Designing a minibinder against an Actinomycetota methyltransferase

This site poses a problem of mixed chemistry: it offers nonpolar side chains to be covered, strand backbone that can take hydrogen bonds, and charged groups that are costly to bury without a partner. The target is a methyltransferase from Actinomycetota, possibly a single domain of it, and the binder has 63 residues. All structures and binding effects described here come from computation, and none is an experimental measurement.

Target sequence: MHALRNIHAALVPGGLLVDTQPIGPQPRVRGAGRELGTIDMHEWIETIHAVDKRVVETIAARLFQQTDERTLVIRDTFDDGPQCLETIGTWRGTRVPQPLADRLAATRDQVTVDQQVRLRLLRRGPASA

Starting binder: MSSEEQLKEIAERIAKEYGVPLKVFNADYESFEDEDSSKNFAESLKKYGKKQSVAIFLSFFPP

Predicted structure:
């Protein structure tokens, strides 16, 4: 909540905020042209849901007005499975199921991770915080 | 290209459609909830945003 109030105070009325959040709790991992499995991001999504709730509160309070919403699929690309495993192992609230970790460790081809993202356009309202 | 860079490019394109420059302020979860981190974030915003039309990018990527 503190960040949203600070953004509101910094924008002129009608100023734009672009909000992006992950919404997919099980990103898909592909390598060598096939599915390797899914990452478990349920904990991270639950954490981010608290942020979403605060964004919704600012809209209800007319501090921001939502003017657009888009759902996107974005793709992370890795040189191989070990690189992917190293990177996703640093992600907060994220678990890599052991079968997926084993397949990644053995994958020498390019790996992709697809995530679902919600992007929102918010306009700074005239209301005071 | 990382997910964060891809999203930033999308946000930049949207800001151009609205005729405003994009200012990137990476707010992680701790900065979002922590009062002291939020004050530092607000000081950064004052340099660029007040009294101007700008777009602010808020992202939680990478996790």
């Amino acid at each position: 909540m503190h960040a949203l109030r600070n953004i509101h105070a910094a924008l002129v009325p009608g100023g734009l905020l672009v909000d992006t959040q992950p919404i997919g709790p099980q990103p898909r991992v592909r390598g060598a042209g096939r599915e390797l499995g899914t990452i478990d991001m349920h904990e991270w999504i639950e954490t981010i849901h608290a942020v979403d709730k605060r964004v919704v509160e600012t809209i209800a309070a007319r501090l921001f007005q939502q003017t657009d919403e888009r759902t996107l699929v974005i793709r992370d690309t890795f040189d191989d499975g070990p690189q992917c495993l190293e990177t996703i192992g640093t992600w907060r609230g994220t678990r890599v199921p052991q079968p997926l970790a084993d397949r990644l460790a053995a994958t020498r081809d390019q790996v992709t991770v697809d995530q679902q993202v919600r992007l929102r356009l918010l306009r700074r309202g005239p209301a005071s915080a | 290209m990382s997910s964060e860079e891809q999203l930033k490019e999308i946000a930049e394109r949207i800001a151009k459609e609205y005729g405003v420059p994009l200012k990137v302020f990476n707010a992680d979860y701790e900065s979002f909830e922590d009062e002291d981190s939020s004050k530092n974030f607000a000081e950064s915003l004052k340099k660029y945003g007040k009294k101007q039309s700008v777009a602010i990018f808020l992202s939680f990527f990478p996790p």

The starting binder has three helices and a strand followed by a short tail. Each variant is compared with the parent sequence, the best design up to that point, which stays in place unless a variant replaces it. Residues belong to the binder unless marked as the target's.

Problem: What does E35D, in helix 3, do to the starting design?

Solution: It underperforms in silico. E35 only grazes target H2, and the shorter aspartate makes no lasting contact. S38 also loses target H2, while S3 and L7 lose packing elsewhere. So marginal a contact at position 35 hardly explains the result.

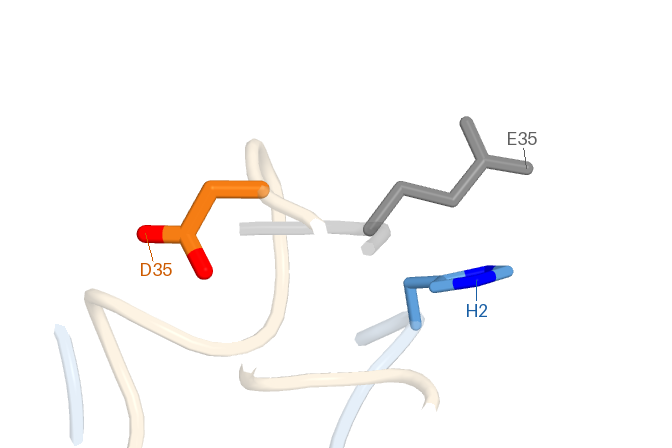
E35D beside target H2, with the old side chain gray, the new one orange and target residues blue. Dashes in these pictures mark polar contacts in a single prediction; a bond that most other predictions lack is treated as absent in the text.

Problem: How do A42L and L45I in helix 3 fare together with F60L in the tail?

Solution: The combination is computed to be unfavorable. Position 42 still meets target N6, but I45 keeps only target A10, giving up N6 and I7. L60 gains a backbone hydrogen bond to target T20 yet no longer reaches target V51. Thinner nonpolar coverage may be the cost, though no single change can be blamed.

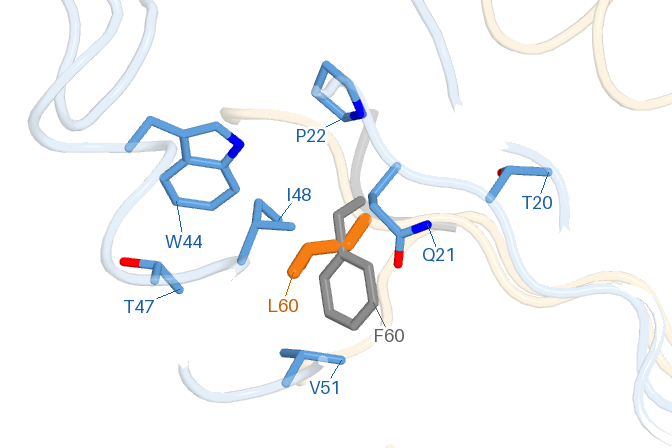
F60L among target T20, Q21, P22, W44, T47, I48 and V51.

Problem: What follows from reversing a charge in helix 3 with K39E?

Solution: The variant is inferior by the score. K39 has no persistent contact with the target, yet with glutamate the complex cannot be modelled reliably. The contacts offer no explanation.

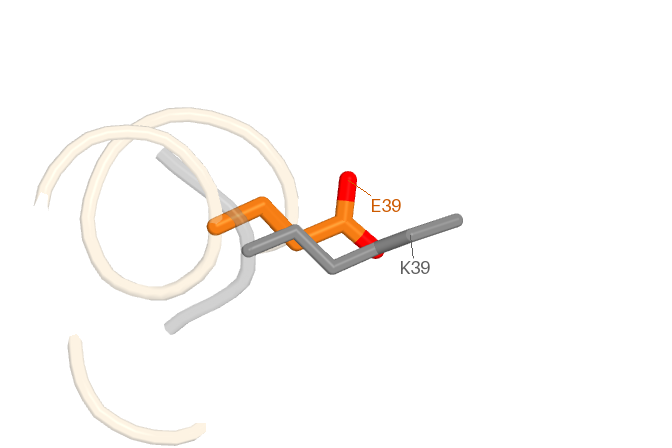
K39E, with no target residue near enough to be drawn.

Problem: What happens when the loop change D34R accompanies the strand change F57L?

Solution: The pair is predicted to destabilize the complex greatly. D34 lacks a regular partner on the target, whereas F57 rests against target V18. The variant has no dependable binding geometry, so the two effects cannot be separated here.

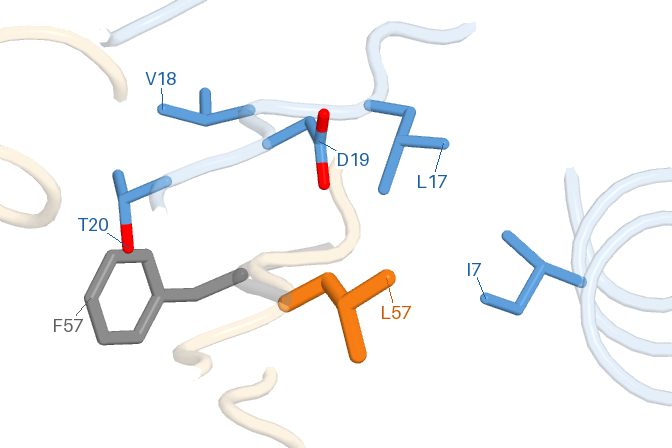
F57L near target I7, L17, V18, D19 and T20.

Problem: How does helix 1 respond to I14K?

Solution: This variant underperforms in silico by a wide margin, and its placement on the target becomes uncertain. I14 lies against target L119 and L121. Lysine would put a charge against those leucines, near the positive target R70, which probably makes it costly to bury.

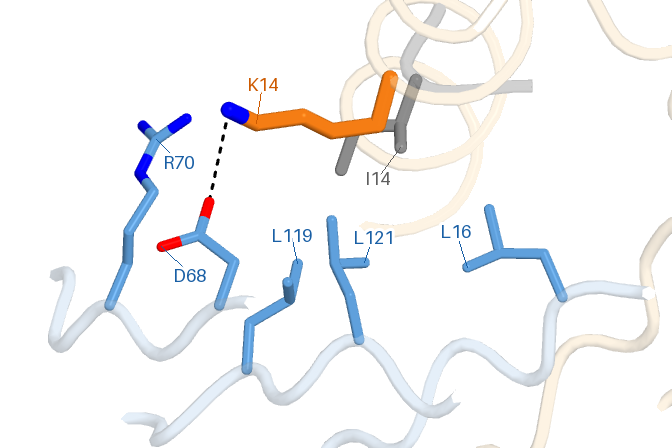
I14K with target L16, D68, R70, L119 and L121.

Problem: What is the joint effect of I10A in helix 1, S53P just before the strand and I56V within it?

Solution: The variant outperforms the parent sequence in silico and replaces it. Position 10 is peripheral before and after. Where serine only brushes target V12, proline settles against target V12 and G14, and may also stiffen the loop. V56 loses target I7 but keeps L11, L17 and the backbone hydrogen bonds to target L16 and V18. Elsewhere, E17 gains a salt bridge to target R70 and Y18 a hydrogen bond to target D68. The credit belongs to the set.

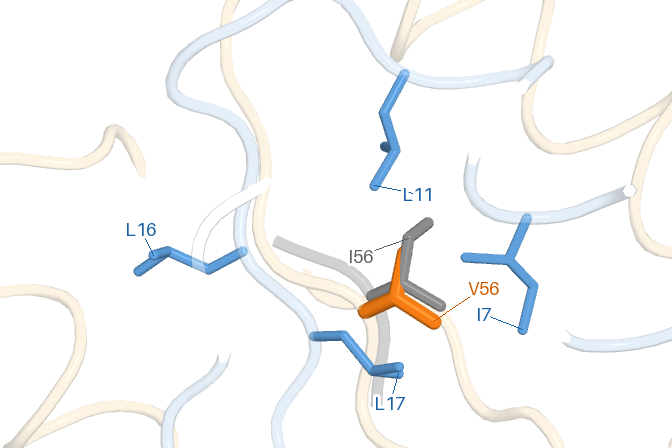
I56V beside target I7, L11, L16 and L17.

Problem: How do A15M and Y18K in helix 1 fare alongside P53I?

Solution: Together they are computed to be highly unfavorable, and no trustworthy arrangement emerges. A15 has no consistent contact, but Y18 bonds to target D68 and covers target L121, and P53 sits against target V12 and G14. Removing either ring could contribute.

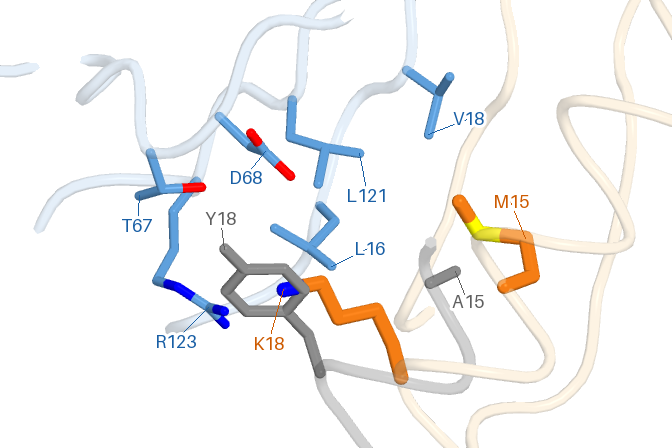
Y18K and A15M near target L16, V18, T67, D68, L121 and R123.

Problem: What does L45I do on its own?

Solution: It is predicted to stabilize the complex, and this variant becomes the parent sequence. Both isomers touch target I7, A10 and L11, while G49 and K50 actually lose contacts. Isoleucine may fit this nonpolar patch more snugly, but the contacts do not show why. Its earlier appearance, with other changes and a different parent sequence, was no test of it alone.

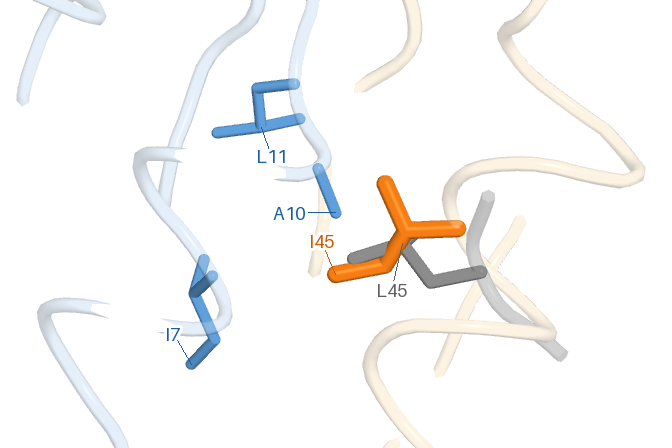
L45I against target I7, A10 and L11.

Problem: What comes of adding aromatic rings with E30Y in helix 2 and V56F in the strand?

Solution: The result is far inferior by the score. Y30 lies against target W44 and R92 but forfeits the glutamate's salt bridge to that arginine. F56 keeps the backbone pairing while trading target L17 for L11, and S59 loses its hydrogen bond to target T20. Lost charge pairing and crowding beside the strand are both plausible causes.

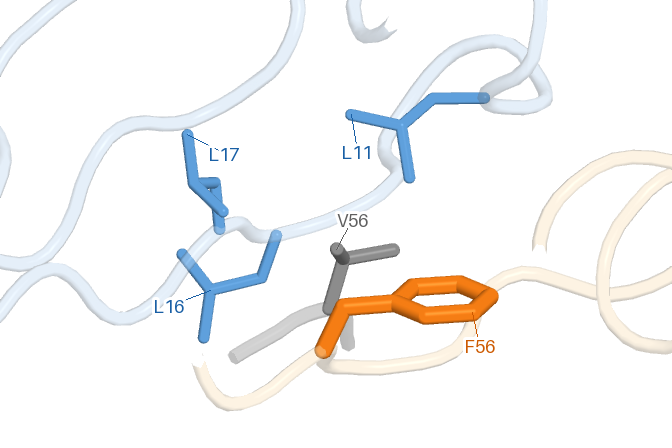
V56F with target L11, L16 and L17.

Problem: How does the N-terminal region take S2D, Q6G and A15R?

Solution: The variant badly underperforms in silico. Position 2 stays at the fringe of target D76, and R15 finds no partner. Glycine removes the hydrogen bond from Q6 to the backbone of target R75 and may loosen helix 1. Consistent with that, S3 and L7 lose target I74, and L7 also loses target V117.

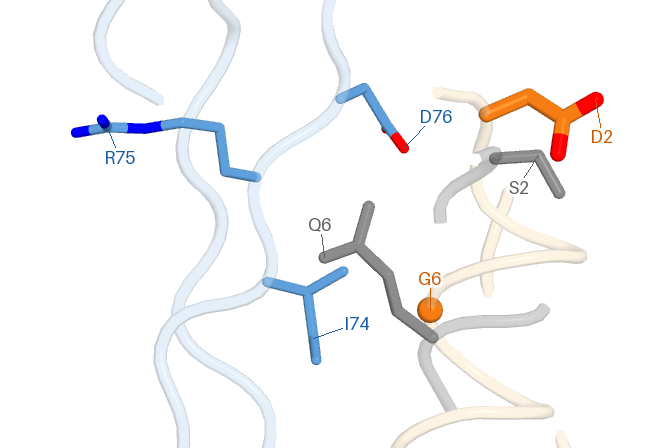
Q6G and S2D beside target I74, R75 and D76.

Problem: What do F61P and P63Q do in the tail?

Solution: They are predicted to destabilize the complex. F61 spans target Q21, P22, I74 and V117, whereas proline merely skims target W44. Q63 makes a backbone hydrogen bond to target R92 but abandons the contacts of P63 with target M41, W44 and W91. The new bond apparently cannot repay so much lost packing.

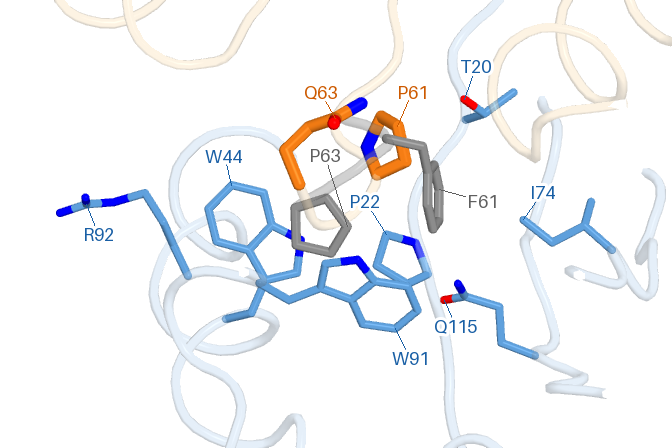
P63Q and F61P among target T20, P22, W44, I74, W91, R92 and Q115.

Problem: What is the effect of E17A in helix 1?

Solution: The change is computed to be unfavorable. Alanine cannot keep the salt bridge to target R70, and neighboring Y18 loses its hold on target D68. The glutamate may both pair with the arginine and help position this end of the helix.

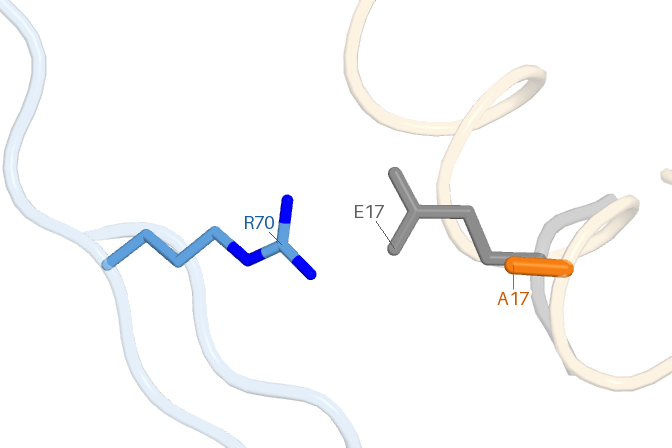
E17A beside target R70.

Problem: And what does a large side chain, E17W, do at the same place?

Solution: It too is inferior to the parent sequence by the score. Tryptophan finds no lasting contact, and both the bridge to target R70 and the Y18 bond to target D68 vanish again. With small and large neutral replacements faring alike, charge is the likelier requirement.

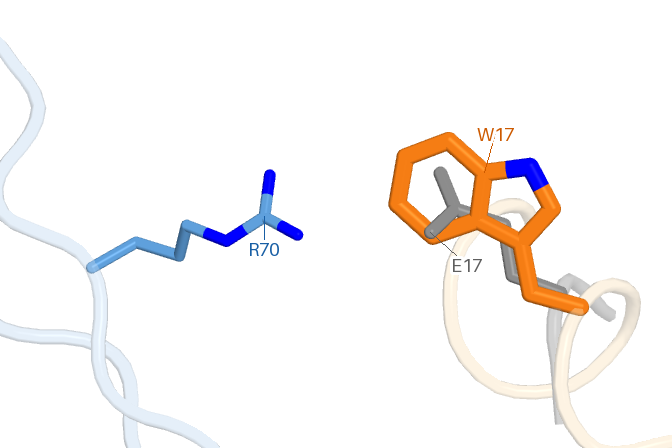
E17W beside target R70.

Problem: How do Q6V in helix 1, V20L in the following loop and V54L in the strand combine?

Solution: They are predicted to destabilize the complex severely. V6 touches target I74 but cannot hydrogen bond to the backbone of target R75. L20, although larger than valine, makes only glancing contact with target L16, and L54 keeps the same backbone bond. A11 loses target V18 and Y18 loses target D68, suggesting that helix 1 shifts.

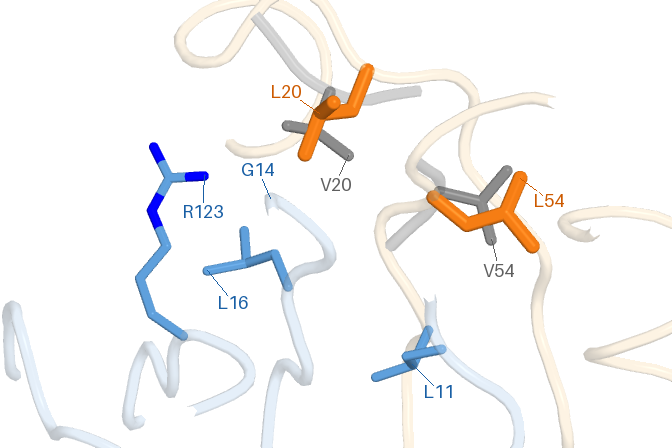
V54L and V20L near target L11, G14, L16 and R123.

Problem: What results from A55V in the strand with F60Y in the tail?

Solution: The pair underperforms in silico. V55 makes fuller contact with target L16, and Y60 hydrogen bonds to target D19, keeping I48 and V51 but leaving W44. Meanwhile A11 loses target V18, I14 loses target R70 and Y18 loses its bond to target D68. Local gains seem to come at the expense of helix 1.

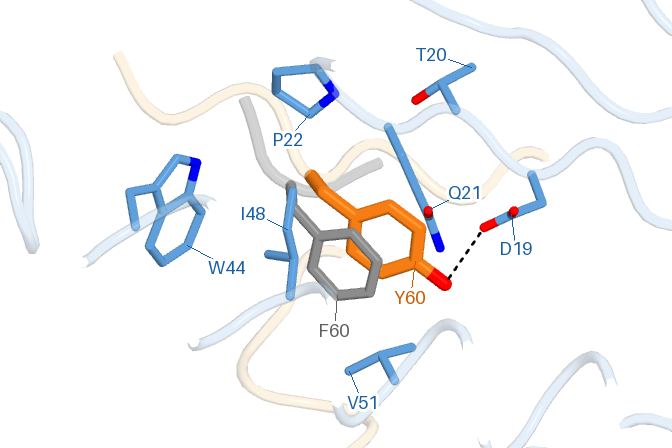
F60Y among target D19, T20, Q21, P22, W44, I48 and V51.

Problem: What happens with the smaller nonpolar side chains of I14V, Y18L and F61L?

Solution: The set is computed to be unfavorable. V14 keeps target L121 but not R70. L18 reaches target L16 and L121 but has no hydroxyl for D68. L61 retains only target P22, and P63 loses target M41 and W91. Nonpolar character alone appears insufficient without the reach of the originals.

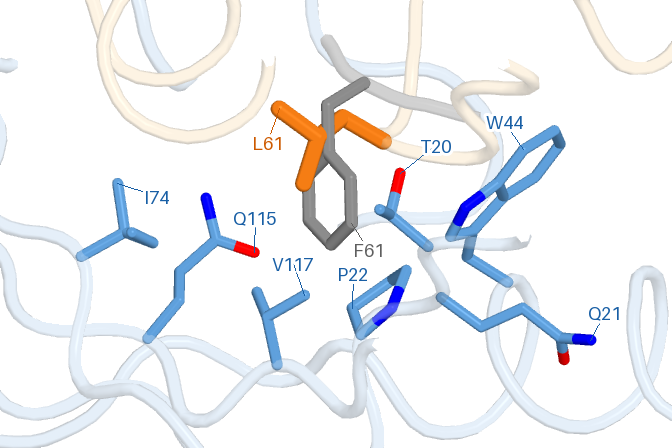
F61L with target T20, Q21, P22, W44, I74, Q115 and V117.

Problem: How do Q6T, E35M and V54H fare across helix 1, helix 3 and the strand?

Solution: By the score, this variant is inferior. Position 35 stays clear of the target, and H54 preserves the backbone bond to target L16. Threonine, probably too short, misses the backbone of target R75, and S3 loses target I74 and its hydrogen bonds to D76. Release of the start of helix 1 is a likely cause.

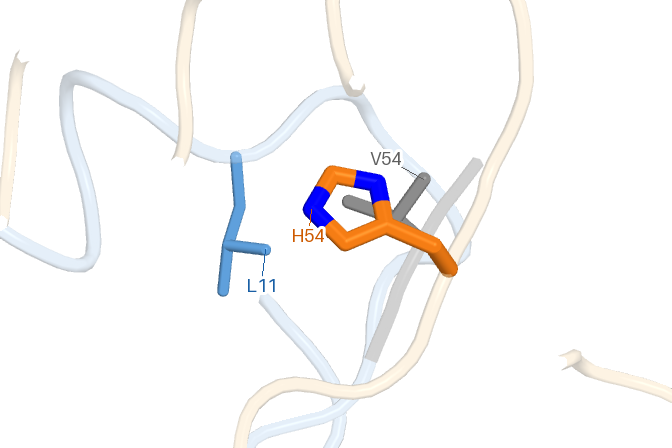
V54H near target L11.

Problem: What does the loop change K51G do together with F57L?

Solution: This pair outperforms the parent sequence in silico and is carried forward. K51 has no regular contact, and glycine only brushes target V12. L57 keeps target V18 but gives up T20. The contacts do not explain the gain, though glycine may ease the turn toward the strand. Since F57L is tolerated here, D34R becomes the stronger suspect in the earlier pairing, although the parent sequence differs.

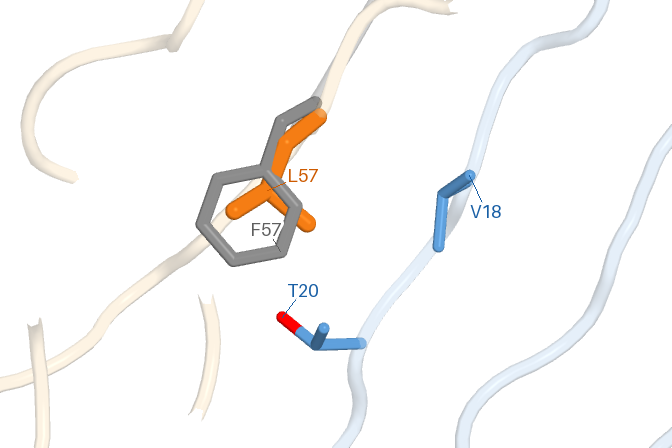
F57L beside target V18 and T20.

Problem: What follows from M1F at the N terminus with Q6W and Y18I in helix 1?

Solution: The combination is computed to be strongly unfavorable. F1 adds a backbone bond to target T77, and W6 lies against target I74 and R75 while still bonding to the R75 backbone. However, I18 touches only target L16, surrendering the tyrosine's hydrogen bonds to target T67 and D68 and its cover of L121. P63 also loses target M41 and W91. Every variant replacing Y18 fares worse, although none replaces it alone.

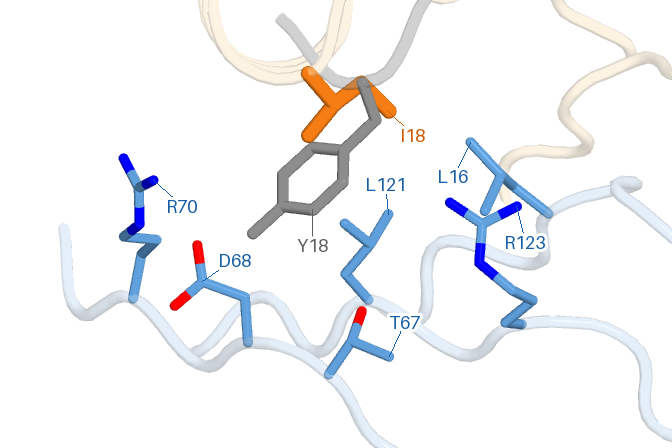
Y18I among target L16, T67, D68, R70, L121 and R123.

The best design overall carries I10A, L45I, K51G, S53P, I56V and F57L. It is far superior to the start by the score, and its interface is predicted with confidence.

Final binder: MSSEEQLKEAAERIAKEYGVPLKVFNADYESFEDEDSSKNFAESIKKYGKGQPVAVLLSFFPP

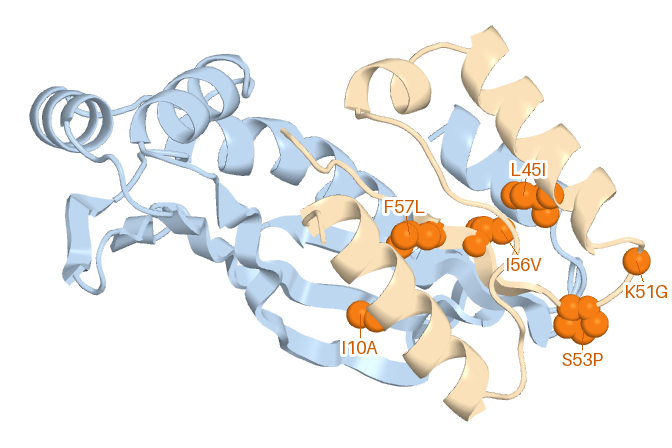
The final complex, with the target pale blue, the binder pale orange and side chains that differ from the start as orange spheres.

The predictions favor a binder strand whose backbone, at positions 54, 56 and 58, pairs with target L16, V18 and T20. Moderate aliphatic side chains suit 56 and 57, with proline at 53 and glycine at 51 leading in, though these were adopted only in combinations. Single changes give firmer support to isoleucine at 45 against target I7, A10 and L11, a nonpolar residue at 14 against target L121, and glutamate at 17 opposite target R70.

Evidence from grouped changes favors keeping Q6 for the backbone of target R75, Y18 for target D68 and L121, and E30 for target R92. In the tail, it favors phenylalanines at 60 and 61 over target I48, V51, P22 and V117, and proline at 63 against target M41, W44 and W91. The predictions argue against lysine at 14, neutral residues at 17, glutamate at 39, aspartate at 35 and, less directly, a bulky ring at 56. They also discourage winning one new contact at the cost of the established ones along helix 1 and the tail.